# Designing a minibinder for an ArsR family regulator

The binder covers a mostly helical surface of an ArsR family transcriptional regulator from a Burkholderiaceae bacterium. Positively charged side chains lie beside a nonpolar patch, bordered by the loop that begins the target's chain.

Target sequence: MKLQCKHIPTRPILEFIGSFNGEWCFTFHNHERSVFNVIGDIPWNLALAKMRSLIRRGLVSGCGCGCRGDFVLTEKGKAYLNEAQ

Starting minibinder, 92 residues: SYLELVDKILDKLVEITEENSGDFAEAKKKQEELLSNGIVELFAEAGSEKGSSEDIDKFKEIIKESLSEAKTINELEDAAEDALWAFIELIQ

Here is the predicted structure of the unmutated complex.
């Protein structure tokens, strides 16, 4: 397999979660607020690892266990989105 | 499994930026070292049939270049994670 630079970008995920104005986002499929609507076709466990990283960085509040998530942006996550980049 | 190692690498990336928040250059250097060592361990966990030594050397250069361009803590953490995700995608 040739090397391809595909990654799970942080900003699109935070924008998605923030777009629901404080409503919880989820890890389970078949829901309009599932983070998998923005993460794309990567292995499930890698997507969860990304969410756990965002939680550890303090950008997202929620659970990285894979059941529900219940993701919302933290104040630090909102500040991330306000950075000019 | 390599996924457990991925989580440990991600944990340490954040620890480095927290411990070195007042020394951006030191944080960057430590993250580069962590990622460079981490990809070697990830190859070992994924098995010897994944990636060539040429791919390893190429990823080490990508890590160095990606992190060198970061100017904020958020950019540094993003760049380190992006390098890790790109490498993991290769071994899938």
């Amino acid at each position: 397999m040739k090397l391809q630079c595909k990654h799970i970008p942080t900003r699109p995920i935070l924008e998605f979660i923030g777009s629901f104005n404080g409503e919880w986002c989820f890890t389970f499929h078949n829901h309009e607020r599932s983070v998998f609507n923005v993460i794309g076709d990567i292995p499930w466990n890698l997507a969860l690892a990304k969410m756990r990283s965002l939680i550890r960085r303090g950008l997202v509040s929620g659970c990285g266990c894979g059941c529900r998530g219940d993701f919302v942006l933290t104040e630090k996550g909102k500040a991330y989105l306000n950075e000019a980049q | 499994s390599y996924l457990e190692l991925v989580d440990k690498i991600l944990d340490k990336l954040v620890e480095i930026t927290e411990e070195n928040s007042g020394d951006f250059a030191e944080a960057k250097k430590k993250q580069e070292e962590l990622l460079s060592n981490g990809i070697v361990e990830l190859f070992a966990e994924a098995g010897s049939e994944k990636g060539s030594s040429e791919d390893i050397d190429k990823f080490k250069e990508i890590i160095k270049e990606s992190l060198s361009e970061a100017k904020t803590i958020n950019e540094l953490e993003d760049a380190a994670e992006d390098a890790l995700w790109a490498f993991i995608e290769l071994i899938q």

All structures and outcomes here come from comparing computer predictions, and none is measured. Each variant applies substitutions to the current lead, the best binder design so far.

## 1. Glu89Gln

Problem: What does Glu89Gln, in helix 4 of the starting design, do to predicted binding?

Solution: Predicted binding is essentially unchanged. Glu89 rests against target Lys6. Gln89 keeps that contact, hydrogen-bonds to the Lys6 backbone and reaches target Cys5. These additions bring no clear benefit, although the negative charge appears dispensable. The starting design remains the current lead.

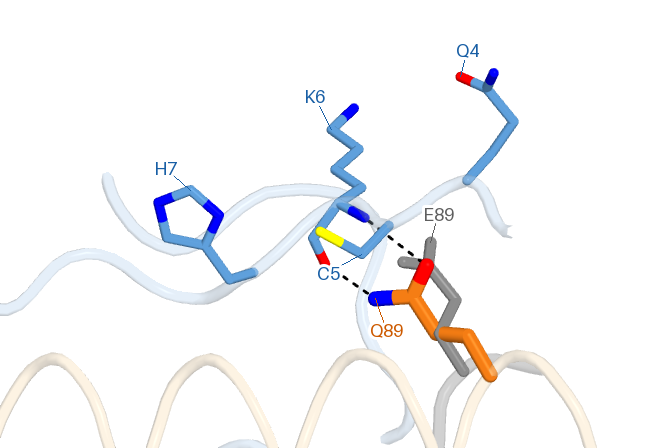
Glu89Gln, with the old side chain in gray, the new one in orange and target Gln4, Cys5, Lys6 and His7 in blue. These views use one predicted model apiece and draw its polar contacts as dashes; the text follows the consensus of the predictions, so the two can differ.

## 2. Glu75Tyr and Asp82Ser

Problem: How do Glu75Tyr and Asp82Ser, both in helix 4, fare together?

Solution: Predicted binding is much weaker. Glu75 has no stable partner, whereas Tyr75 hydrogen-bonds to target Arg11 and meets target Gln85. Position 82 trades glancing contact with target His7 and Ile8 for a similar touch on Cys5, and binder Phe59 loses target Leu3. Removing two acids may be costly against this basic surface, but neither substitution is isolated. Both are dropped.

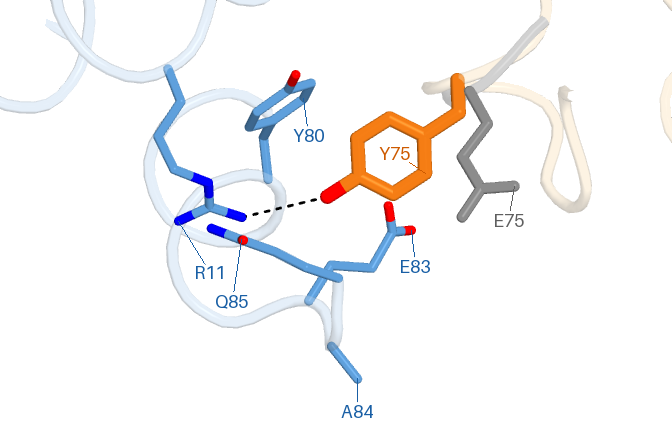
Glu75Tyr with target Arg11, Tyr80, Glu83, Ala84 and Gln85.

## 3. Asp7Glu

Problem: Asp7Glu lengthens an acidic side chain in helix 1. What follows?

Solution: Predicted affinity increases. Glu7 preserves the salt bridge that Asp7 makes with target Arg52 and also lies against target Ala49. The extra methylene probably adds nonpolar contact while keeping the charges paired. Elsewhere, binder Thr72 gains packing and a hydrogen bond with target Glu83, while binder Leu10 eases away from target Ser53. This variant becomes the current lead.

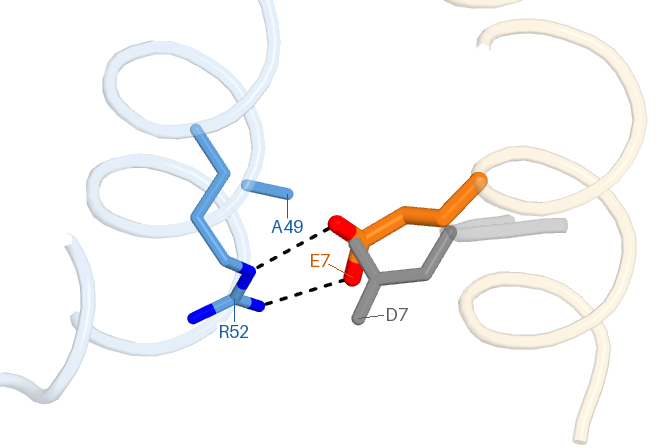
Asp7Glu with target Ala49 and Arg52.

## 4. Asp55Glu

Problem: What does the same lengthening do in helix 3, as Asp55Glu?

Solution: Predicted affinity stays about level. Neither side chain makes a lasting contact with the target, and the charge is conserved, which probably explains the lack of effect. Asp55 stays.

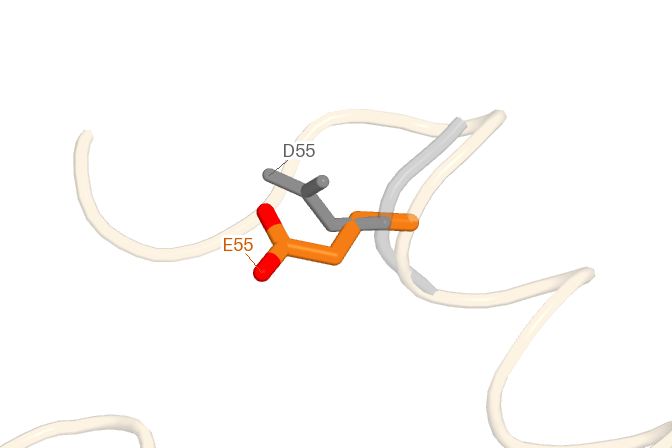
Asp55Glu, with no target residue near enough to be drawn.

## 5. Asn74His

Problem: Asn74His brings an imidazole ring into helix 4. How does the variant compare?

Solution: It is far less likely to bind, by the model. Both residues lie against target Tyr80 and Glu83 and hydrogen-bond to Glu83, but only Asn74 makes a backbone hydrogen bond with target Arg57. Binder Thr72 also loses its hold on target Glu83. The bulkier ring may shift this stretch of the binder out of position. Asn74 is retained.

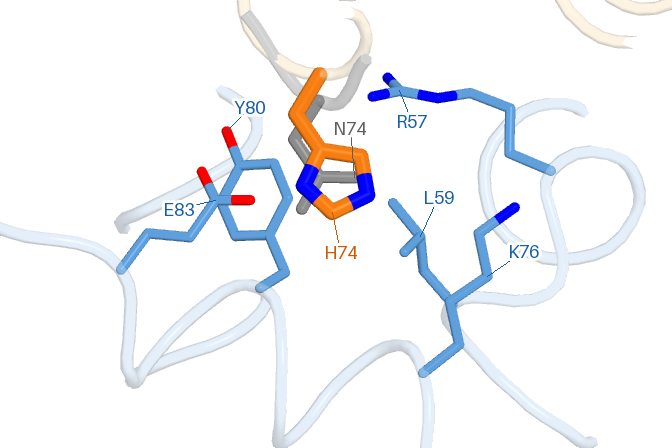
Asn74His with target Arg57, Leu59, Lys76, Tyr80 and Glu83.

## 6. Thr72Ser and Glu89Lys

Problem: What happens when Thr72Ser, in a loop, accompanies Glu89Lys in helix 4?

Solution: Predicted affinity decreases sharply. Ser72 keeps threonine's hydrogen bond to target Glu83 but loses the packing. In the current lead, Glu89 only grazes target Gln4, Cys5 and His7, whereas Lys89 sits against the like charge of target Lys6. Binder Asp82 gains contact with target His7, but binder Asn74 loses its backbone hydrogen bond with target Arg57. Repulsion and the missing methyl group could both contribute. Neither substitution is kept.

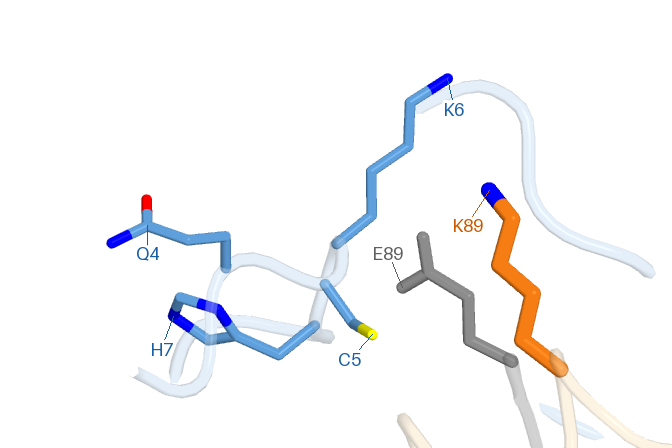
Glu89Lys with target Gln4, Cys5, Lys6 and His7.

## 7. Leu10Ala and Asp11Tyr

Problem: Leu10Ala and Asp11Tyr alter neighbors in helix 1. What is their joint effect?

Solution: The pair is expected to reduce affinity. Leu10 brushes target Ser53, while the shorter Ala10 has no consistent contact. Tyr11 leans on target Arg56 but cannot form the salt bridge that Asp11 makes with it. The lost charge pair is a plausible cause, though the smaller residue at position 10 may also matter. The current lead stands.

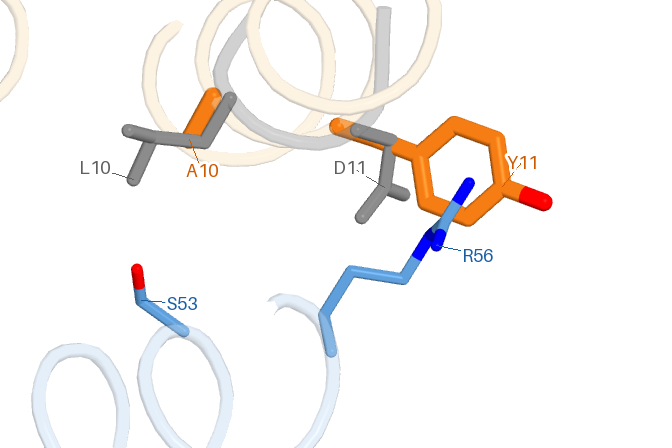
Leu10Ala and Asp11Tyr with target Ser53 and Arg56.

## 8. Leu10Lys and Asp82Ser

Problem: How does the design respond to Leu10Lys in helix 1 with Asp82Ser in helix 4?

Solution: Predicted binding is greatly reduced. In place of leucine's light touch on target Ser53, Lys10 puts a positive charge against target Arg56. Ser82 skims target His7, where Asp82 has no stable contact. The salt bridge between binder Glu7 and target Arg52 disappears, and binder Leu3 and Trp85 lose target Asn45 and Ala49, respectively. Repulsion may displace helix 1, but Asp82Ser also appears in variant 2 and could share responsibility. Both substitutions are discarded.

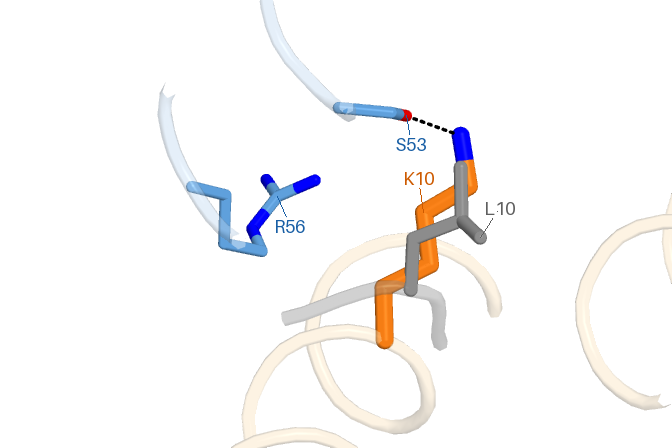
Leu10Lys with target Ser53 and Arg56.

## 9. Ser1Glu

Problem: Does Ser1Glu, at the binder's N-terminus, alter the prediction?

Solution: Predicted binding is weaker. Neither residue engages the target steadily. Farther away, binder Asn74 loses its backbone hydrogen bond with target Arg57, and binder Trp85 leaves target Leu46. The contacts at position 1 do not explain these changes. Ser1 stays.

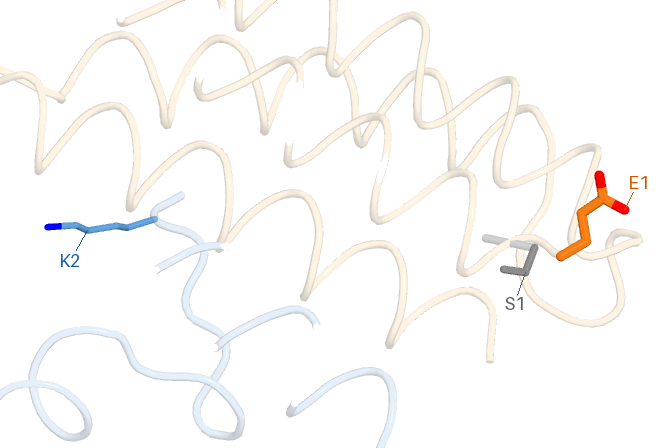
Ser1Glu with target Lys2.

## 10. Glu81Asp

Problem: Glu81Asp shortens an acidic side chain in helix 4. What is the result?

Solution: Predicted affinity decreases. Asp81 keeps the salt bridges to target Lys50 and Arg57 but lacks glutamate's packing against Lys50 and hydrogen bond to target Ser53. Binder Leu10 regains target Ser53, while binder Leu3 loses target Asn45 and binder Asn74 loses its backbone bond with target Arg57. Reach seems to matter here as well as charge. Glu81 is retained.

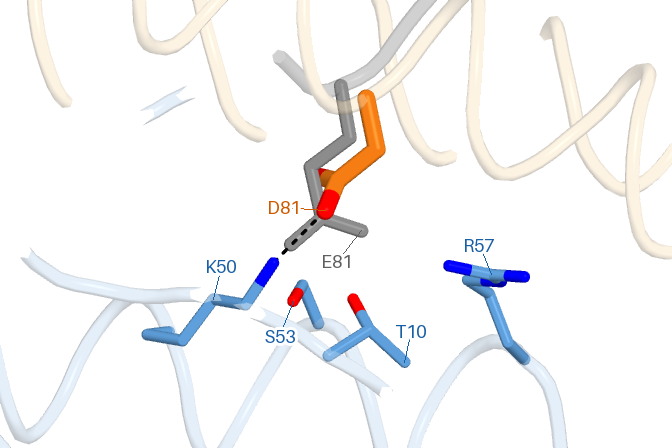
Glu81Asp with target Thr10, Lys50, Ser53 and Arg57.

## 11. Glu89Ala

Problem: What does Glu89Ala do near the end of helix 4?

Solution: Predicted binding is reduced. Glutamate's faint contacts with target Gln4, Cys5 and His7 give way to a faint one with Lys6, which explains little. Since glutamine is tolerated in variant 1, a longer polar side chain may suit this loop. Alanine is not carried forward.

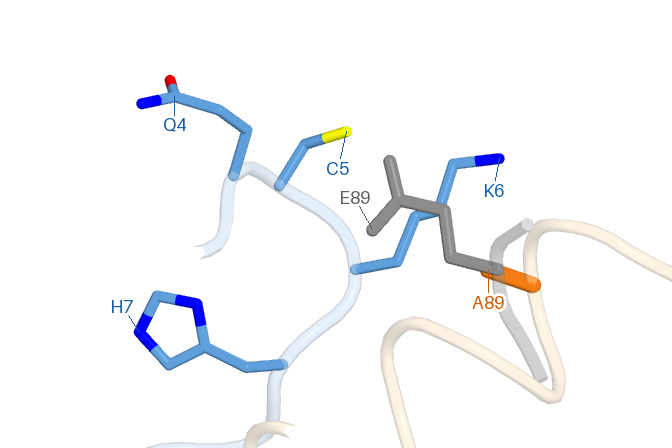
Glu89Ala with target Gln4, Cys5, Lys6 and His7.

## 12. Glu89Leu

Problem: Glu89Leu puts a larger nonpolar residue at the same position. How does it fare?

Solution: By the model, this variant is less likely to bind than the current lead. Leu89 settles against target His7, which Glu89 only brushes. Binder Leu10 gains target Ser53, while binder Thr72 loses packing with target Glu83. Nonpolar contact apparently cannot replace a polar group at position 89, and Glu89 stays.

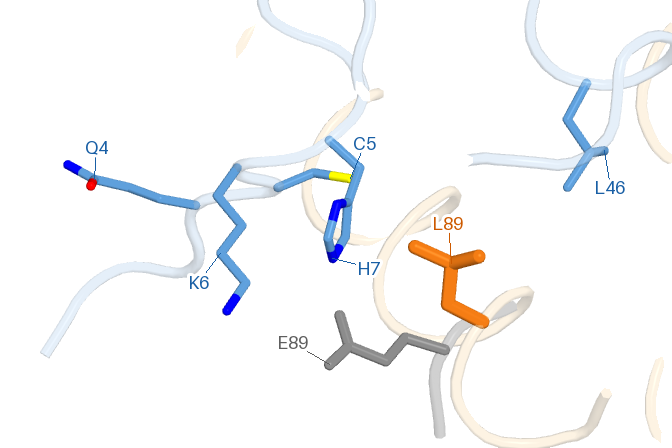
Glu89Leu with target Gln4, Cys5, Lys6, His7 and Leu46.

## 13. Leu3Met and Trp85Phe

Problem: What comes of combining Leu3Met in helix 1 with Trp85Phe in helix 4?

Solution: Predicted binding is stronger. Met3 keeps leucine's contact with target Asn45 and exchanges target Ala49 for Leu46. Trp85 covers target Leu46, Ala49 and Lys50, while Phe85 gives up Ala49 and adds target Cys5 and Ile8. Binder Leu10, Asp78 and Glu81 gain packing with target Ala49, Thr10 and Arg57, respectively. A smaller ring and a flexible methionine may let both helices seat more closely, though their effects cannot be separated. Both enter the current lead.

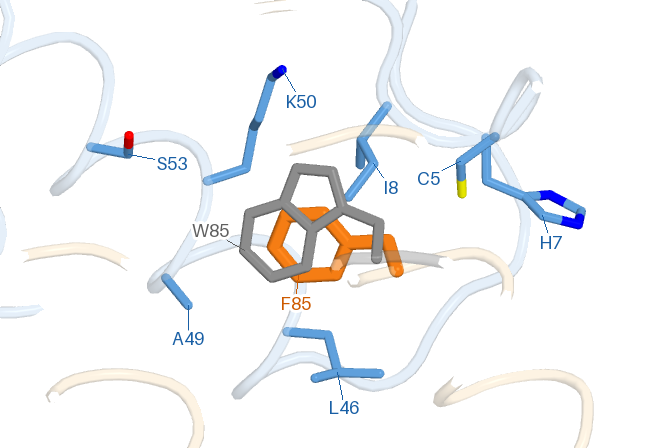
Trp85Phe with target Cys5, His7, Ile8, Leu46, Ala49, Lys50 and Ser53.

## 14. Glu77Phe

Problem: Glu77Phe swaps an acid for an aromatic ring in helix 4. What is expected?

Solution: The substitution is expected to reduce affinity. Both side chains lie along target Arg57, but only glutamate forms a salt bridge. Binder Glu81 shifts its packing from target Arg57 to Lys50, binder Leu10 loses target Ala49, and binder Glu89 loses a hydrogen bond to target His7. The arginine seems to favor a charged partner. Glu77 is kept.

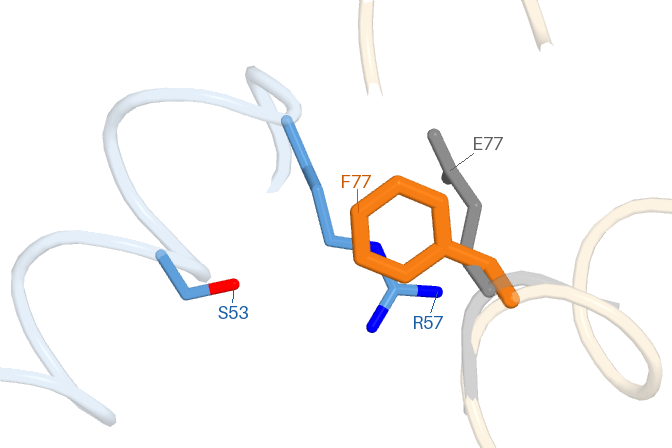
Glu77Phe with target Ser53 and Arg57.

## 15. Ala86Gly

Problem: Ala86Gly removes a methyl group from helix 4. How does the prediction respond?

Solution: Predicted binding is improved. Ala86 rests on target Leu3, whereas Gly86 only skims target Leu3, Gln4 and Cys5. Target Lys2 gains contact with binder Ile62 and a salt bridge with binder Glu69, although binder Phe59 loses target Leu3 and binder Thr72 loses its hydrogen bond to target Glu83. Glycine usually destabilizes helices, but here it may give the target's N-terminal loop room to rearrange. This variant becomes the current lead.

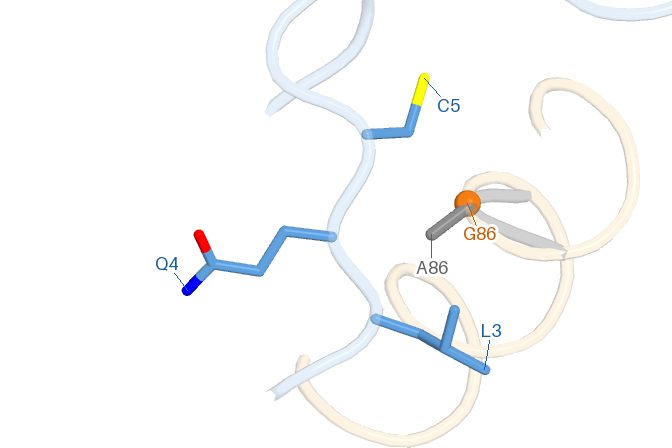
Ala86Gly with target Leu3, Gln4 and Cys5.

## 16. Asp78Phe

Problem: What is the effect of an aromatic ring introduced into helix 4 by Asp78Phe?

Solution: Predicted affinity falls steeply. Asp78 nestles against target Thr10 and Tyr80, hydrogen-bonds to both and forms a salt bridge with target Arg57. The model cannot place the variant reliably, so the contacts of Phe78 are unknown. A bulky nonpolar ring presumably disrupts this polar network. Asp78 stays.

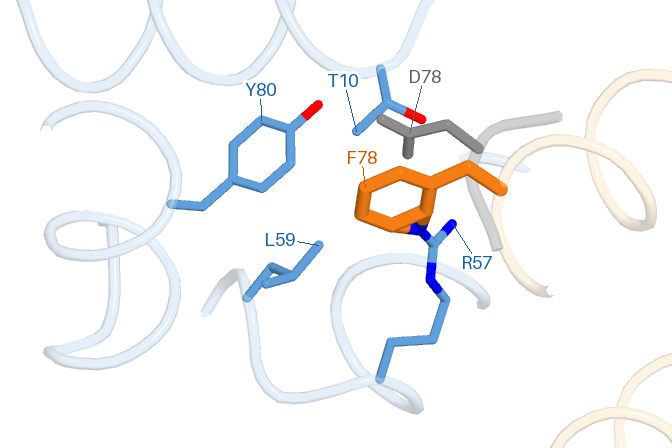
Asp78Phe with target Thr10, Arg57, Leu59 and Tyr80.

## What this target wants

The best design overall is variant 15, which carries Leu3Met, Asp7Glu, Trp85Phe and Ala86Gly. Its predicted binding is much stronger than that of the starting design, and its interface is modelled with confidence.

Final sequence: SYMELVEKILDKLVEITEENSGDFAEAKKKQEELLSNGIVELFAEAGSEKGSSEDIDKFKEIIKESLSEAKTINELEDAAEDALFGFIELIQ

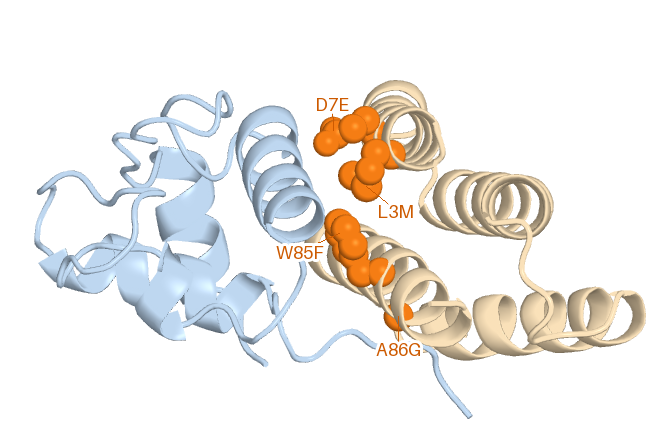
The final complex, with the target in pale blue, the binder in pale orange and side chains that differ from the start as orange spheres.

The predictions favor acids facing the target's basic helix. In binder helix 4, Glu77, Asp78 and Glu81 surround target Arg57, and Glu81 also reaches target Lys50 and Ser53. In helix 1, Glu7 pairs with target Arg52, while binder Asp11 and Glu18 pair with target Arg56. Glutamate is preferred to aspartate at positions 7 and 81, and asparagine to histidine at position 74, beside target Tyr80 and Glu83.

On the nonpolar patch around target Leu46, the model favors binder Met3 and Phe85 as a pair, supported by Ile88. Along the target's N-terminal loop, which binder Ile62, Glu65, Ser66 and Glu69 engage, it favors glycine at position 86 and a polar glutamate or glutamine at position 89.

The predictions argue against replacing salt-bridging acids with aromatic rings and against nonpolar residues at position 89. Less certainly, because the evidence comes from paired substitutions, they also argue against giving up binder Asp82 or placing lysine beside target Lys6 or Arg56.